Interviewer: The target is the bacterial ribosomal silencing factor RsfS: MSEDFDHRVTLFLRAVTAKKAQDVVALDVRGLTSIADCFILCHGTSSRQVSAIADHVERELRKRRIRPLSVEGASEGQWVLLDYGDVVVHVFFESTRRLYDLEGLWSDAPRLPLPAARRTRAPSRRRSAAPVEPLDGQ

The starting nanobody, numbered sequentially along its chain: QVQLVETGGGLVQPGGSLKLSCAASGSTFGIFAMGWYRQAPGKQRELVATMVNDRPYISEDSVKGRFTISRDNAKNTVYLQMNSLKPEDTAVYYCNAPDARLGLKQYWGQGTQVTVSS

Predicted starting complex, target first:
Amino acid sequence: MSEDFDHRVTLFLRAVTAKKAQDVVALDVRGLTSIADCFILCHGTSSRQVSAIADHVERELRKRRIRPLSVEGASEGQWVLLDYGDVVVHVFFESTRRLYDLEGLWSDAPRLPLPAARRTRAPSRRRSAAPVEPLDGQ
Amino acid sequence: QVQLVETGGGLVQPGGSLKLSCAASGSTFGIFAMGWYRQAPGKQRELVATMVNDRPYISEDSVKGRFTISRDNAKNTVYLQMNSLKPEDTAVYYCNAPDARLGLKQYWGQGTQVTVSS
């Protein structure tokens, strides 16, 4: 159950973060509403970028045969809502995000971790702590 | 599942006043903002004023000081008081309510015509 939820959300977050979406936040709304399990919020710095982010998310998810139930706001590029049922993706123009402040509205929702960037797997982290060399000072 | 009904539009002379009302009914629990957009012929729909929770917002200098938004929470109703009306205020005024708690649908009324003419 939680692994299926985490897996599902990760697919969406990877699609959102691949196209320069700003300030990505994922909210776990299970238990707070019956409409969805997760809201993902992000913004672009122009209406063109908002539309580009939304188009990219939709195309990436279509590759996995995941299609939205509805898409709203695409023509204005101010607030695009991609409704996938259990996950709803909100792509805002920056000033519109601040005006409506959905994060404040859903402040009781736990925030989900974003997918780790590949850089966190740097192998040098394991460079030896070198405590294992037995000193033979004896 | 949410209906928005606008009233108060009409024909008015320049310098006159109108008060628009928008009443929300149905499953209004998730409504956190209600406000007004307008669309003049051949123009894009533009935000005029909205009440986000208890915080009023007026969108443009051209209406600043002339328009005031208020809300009656007990009636789920917002009002747009429009004073010193000008011909350029002529438009269809639409009530809008985004609902983030129900999966974020945007609800729109059917609009009310405001005409400012001699």

Designer: All structures and outcomes here are model predictions, untested by experiment.

Interviewer: If we introduce P to I at position 98 and A to E at 100, both in CDR3, should the binder improve?

Designer: No, expect a decline. Binder P98 rests against target W79 and Y100, while A100 grazes target F39, L102, L105 and W106. The mutant has no reliable pose, so contacts cannot explain the decline.

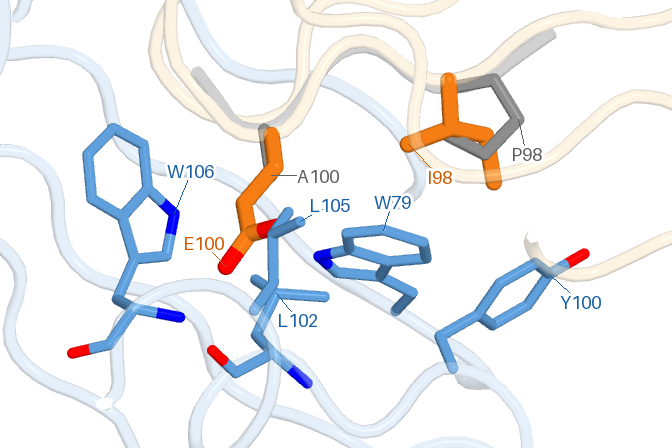
P98I and A100E overlaid on the earlier pose near target W79, Y100 and L105, with old side chains gray, new ones orange and target residues blue. In every panel, a dashed line is a polar contact in that particular model; the text counts only contacts that most of the models share.

Interviewer: Would R to Q at 55, A to E at 100 and L to G at 104 together mature affinity?

Designer: Yes, predicted affinity rises, making this the template. In CDR2, Q55 loses arginine's hydrogen bond to the target's L99 backbone. Binder E100 now packs against target L105. Glycine gives up leucine's packing on target L81 and H90, but the neighboring G103 backbone gains a hydrogen bond to H90. Removing bulk may let the loop settle closer, though no mutation can take sole credit.

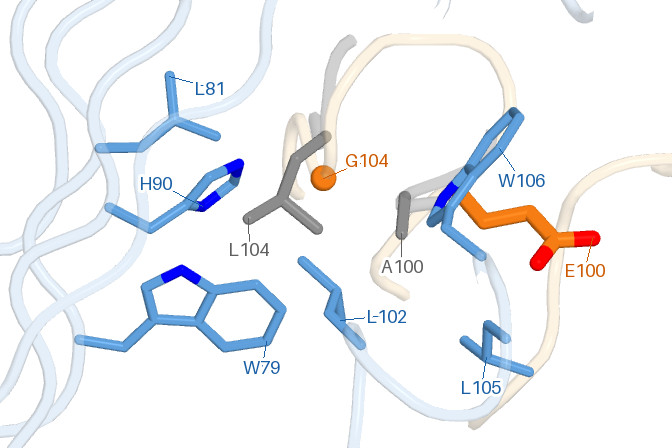
L104G and A100E beside target L81, H90 and L105.

Interviewer: Gain, loss or no change from T to R at 50 with E to K at 100?

Designer: A large predicted loss, with no dependable pose. Binder T50 and E100 lie against target L99 and L105, respectively. Long, positive side chains may fit poorly beside those leucines.

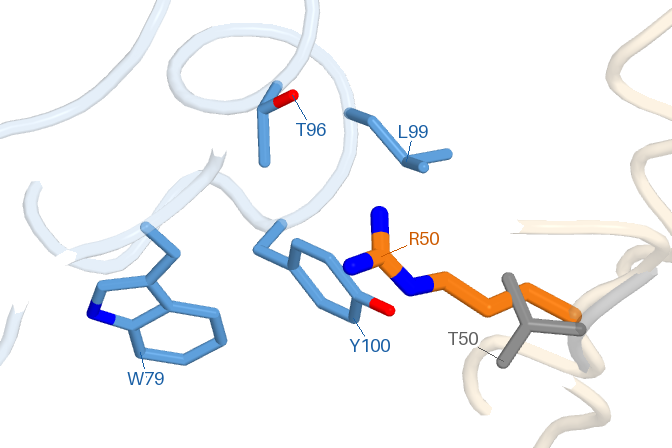
T50R overlaid on the earlier pose near target L99 and Y100.

Interviewer: Should we expect improvement from F to V at 32, A to L at 33 and N to I at 53?

Designer: No, expect a steep decline. In CDR1, F32 covers target Y100, L102 and L105, and A33 meets Y100; CDR2's N53 only brushes L105. The mutant cannot be placed confidently. Shrinking the ring and enlarging its neighbor could both spoil the fit.

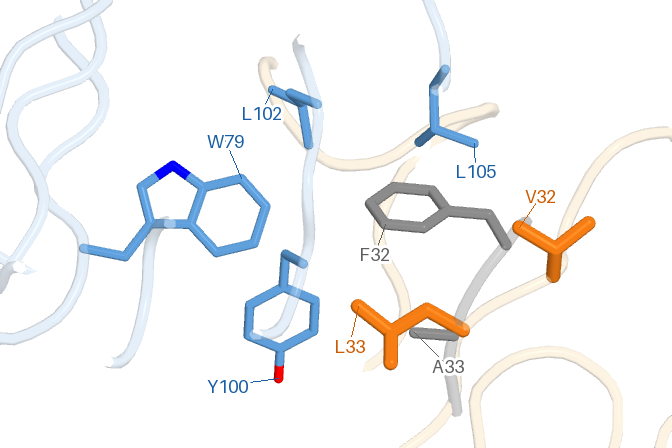
F32V and A33L overlaid on the earlier pose near target Y100, L102 and L105.

Interviewer: Is P to A at 98 with K to R at 105 affinity-maturing?

Designer: Yes, strongly so in the predictions, and it becomes the template. Binder A98 keeps proline's contacts with target W79 and Y100. Where lysine hardly reaches target E72 and L81, R105 forms a salt bridge with the former and packs against the latter. Binder L102 gains packing on target L81 and D83, and binder N96 hydrogen-bonds to target Y100, although hydrogen bonds from binder Q44 and G103 to the target's S75 backbone and H90 disappear. The mutations share the credit.

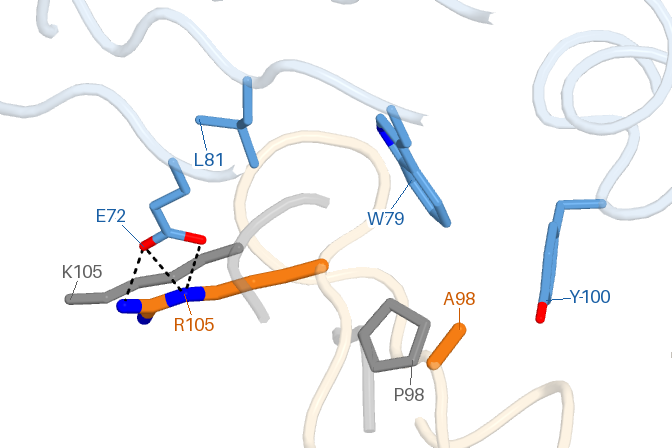
K105R and P98A with target E72, W79, L81 and Y100.

Interviewer: What about R to G at 105 alone: gain, loss or no change?

Designer: A heavy computed loss, leaving the pose uncertain. Glycine offers neither a charge for target E72 nor a side chain to cover L81, suggesting that arginine anchors this part of CDR3.

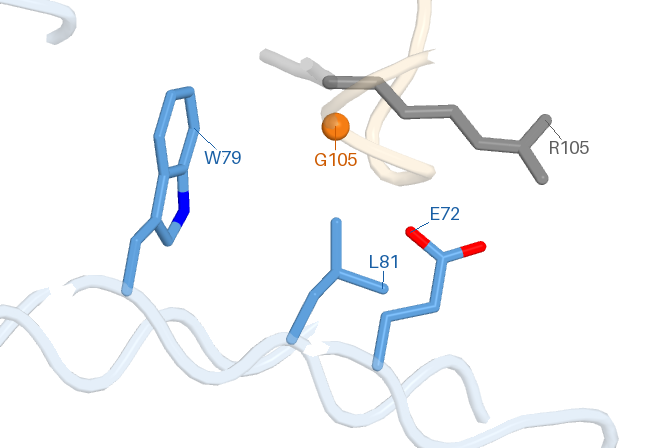
R105G near target E72, W79 and L81.

Interviewer: If we introduce V to K at 52 and G to E at 103, should binding improve?

Designer: No, expect a sharp decline, with no trustworthy pose. Binder V52 sits against target Y100, and the G103 backbone hydrogen-bonds to target W106. Both mutations bring bulk and charge beside aromatic rings, so either could be responsible.

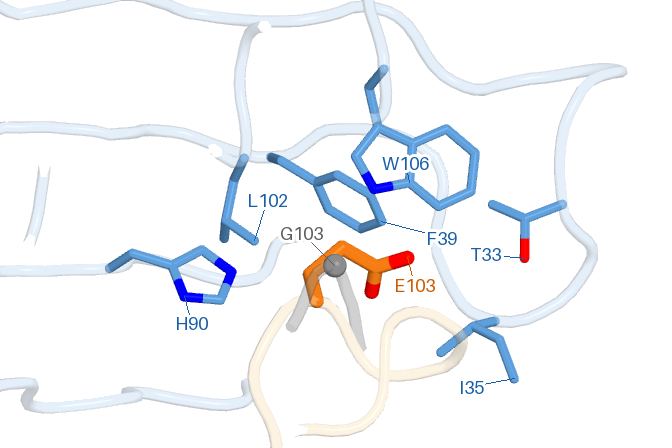
G103E near target F39, H90 and W106.

Interviewer: Would F to L at 32, L to D at 102 and G to R at 104 count as maturation?

Designer: No, predicted affinity erodes badly, and no convincing pose emerges. Binder L102 packs against target L81, D83 and V88, with a backbone hydrogen bond to H90. Aspartate there would replace hydrophobic contact with a like charge near D83. However, losing the binder's F32 ring or crowding position 104 could also contribute.

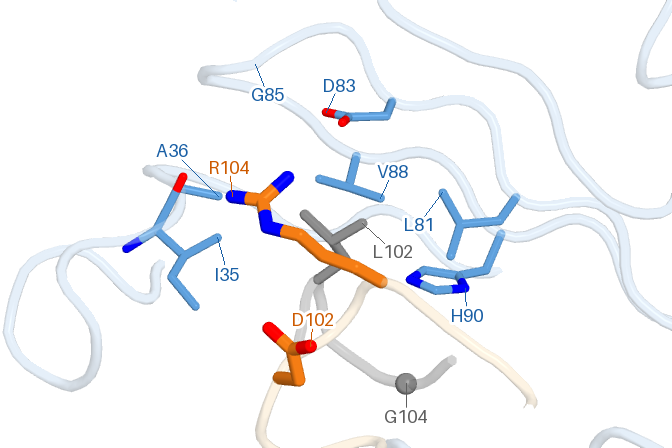
G104R and L102D overlaid on the earlier pose near target L81, D83, V88 and H90.

Interviewer: Gain, loss or no change from A to I at 98?

Designer: A predicted gain, giving a new template. Isoleucine meets the same target rings, W79 and Y100, perhaps filling the space more fully. Framework R45 gains a salt bridge to target E76, while binder F32 and N96 lose their contacts with target Y100. The first design also has I98 and E100 yet fares worse, so the surrounding residues appear to matter.

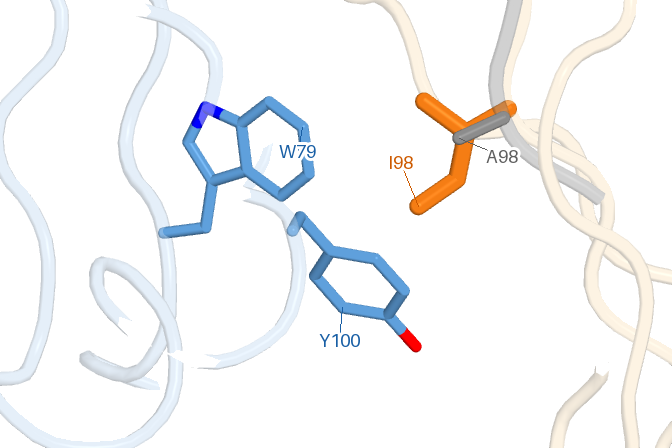
A98I against target W79 and Y100.

Interviewer: Should G to S at 104 improve the binder?

Designer: No, expect a large decline. Binder G104 only skims target W79, L81, H90 and L102. Serine packs against W79, but binder L102 loses its hold on target L81, D83 and V88. Even a small side chain seems to displace the loop.

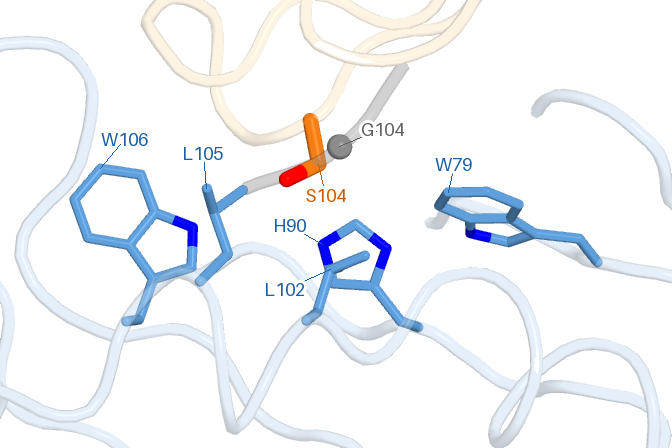
G104S near target W79, H90 and L102.

Interviewer: Does I to R at 98 with G to L at 104 mature affinity?

Designer: No, modelled affinity falls steeply, and the placement becomes unreliable. Arginine puts a charge where isoleucine meets target W79 and Y100, while leucine restores bulk where even serine is costly. Their effects cannot be separated.

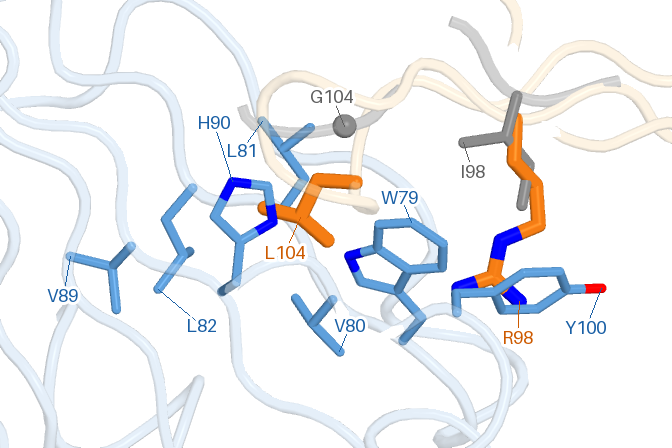
G104L and I98R overlaid on the earlier pose near target W79, L81, H90 and Y100.

Interviewer: And Y to L at 57: gain, loss or no change?

Designer: No meaningful change is predicted, so the template keeps tyrosine. Both residues pack against target L99, suggesting that hydrophobic contact suffices at this CDR2 position.

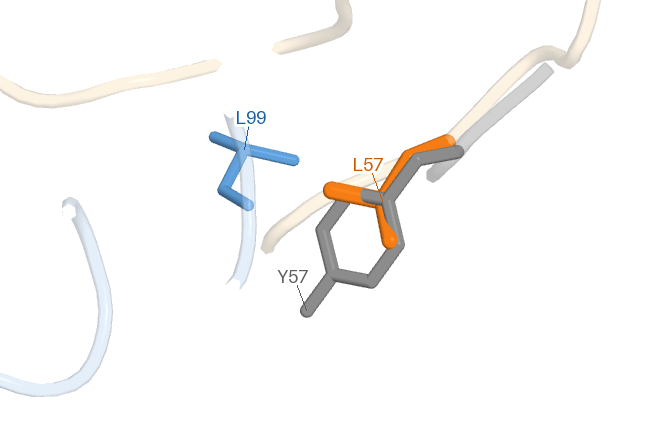
Y57L beside target L99.

Interviewer: If we introduce A to G at 33 and T to N at 50, should we expect improvement?

Designer: No, expect a major decline. Binder N50 keeps threonine's packing on target L99 and adds a hydrogen bond to Y100, but G33 loses alanine's contact with that ring. The missing methyl may outweigh the new bond, though neither mutation appears alone.

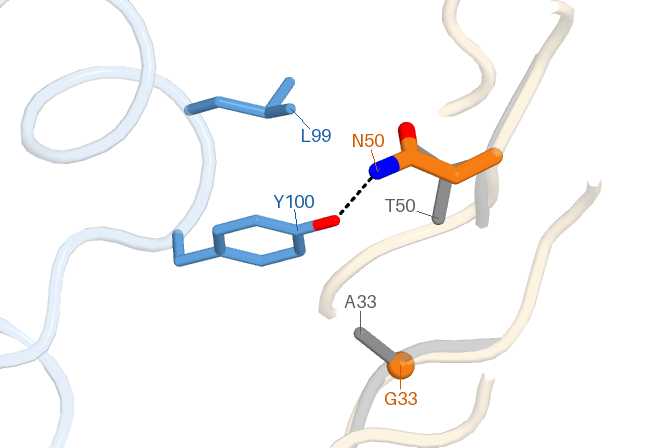
T50N and A33G beside target L99 and Y100.

Interviewer: Would Y to K at 57, G to D at 104 and R to G at 105 be affinity-maturing?

Designer: No, computed affinity drops sharply, without a credible pose. Removing binder R105, the partner of target E72, is already damaging alone. Charges beside target L99 and at the binder's apparently tight position 104 may add to that.

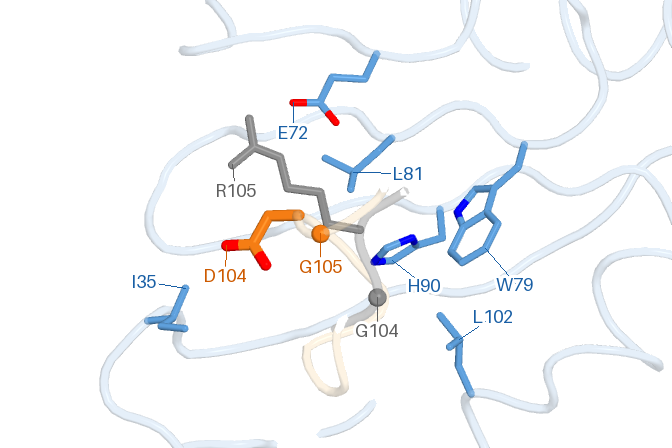
G104D and R105G overlaid on the earlier pose near target E72, W79, L81 and H90.

Interviewer: Gain, loss or no change from Q to K at 106?

Designer: A large predicted loss. Lysine retains glutamine's packing on target W79, hydrogen-bonds to its backbone and reaches E72. Binder F32, Q44 and G103 also regain contacts. Yet binder L102 comes away from target L81, D83 and V88, as with serine at 104, which probably outweighs those additions.

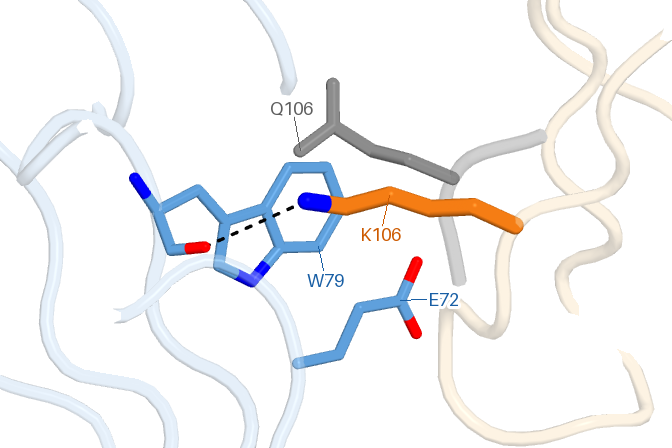
Q106K beside target E72 and W79.

Interviewer: Which design comes out best overall?

Designer: The template carrying Q55, I98, E100, G104 and R105, which has a confident modelled interface and is predicted to far outperform the start: QVQLVETGGGLVQPGGSLKLSCAASGSTFGIFAMGWYRQAPGKQRELVATMVNDQPYISEDSVKGRFTISRDNAKNTVYLQMNSLKPEDTAVYYCNAIDERLGGRQYWGQGTQVTVSS

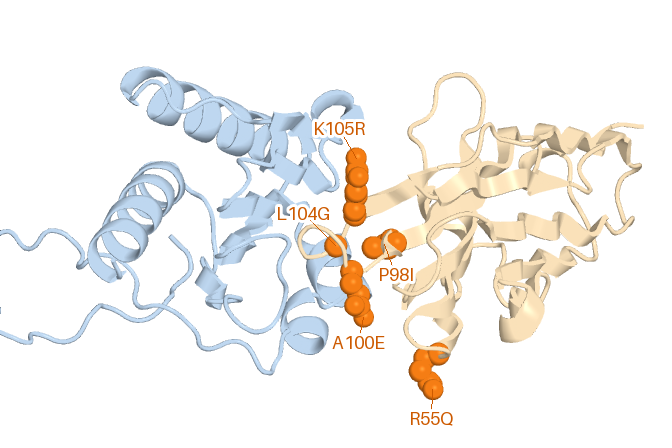
The final complex, with the target pale blue, the binder pale orange and side chains that differ from the start as orange spheres.

Interviewer: What does this target want from a binder?

Designer: The predictions favor hydrophobic cover for its helices and neighboring strands. Binder I98 meets target W79 and Y100, with A33 and V52 also against Y100 and Y37 hydrogen-bonding to it. Binder F32 covers target L102 and L105, E100 also touches L105, and T50 and either tyrosine or leucine at 57 cover target L99.

In CDR3, they favor leucine at 102, seated on target I35, L81, D83 and V88, followed by glycines at 103 and 104, and glutamine at 106. Binder R105 and R45 supply positive partners for target E72 and E76.

They disfavor removing R105, adding a side chain at 104 and, less certainly, putting charges at the binder's hydrophobic contact positions. Above all, avoid new contacts that come at the cost of binder L102's packing.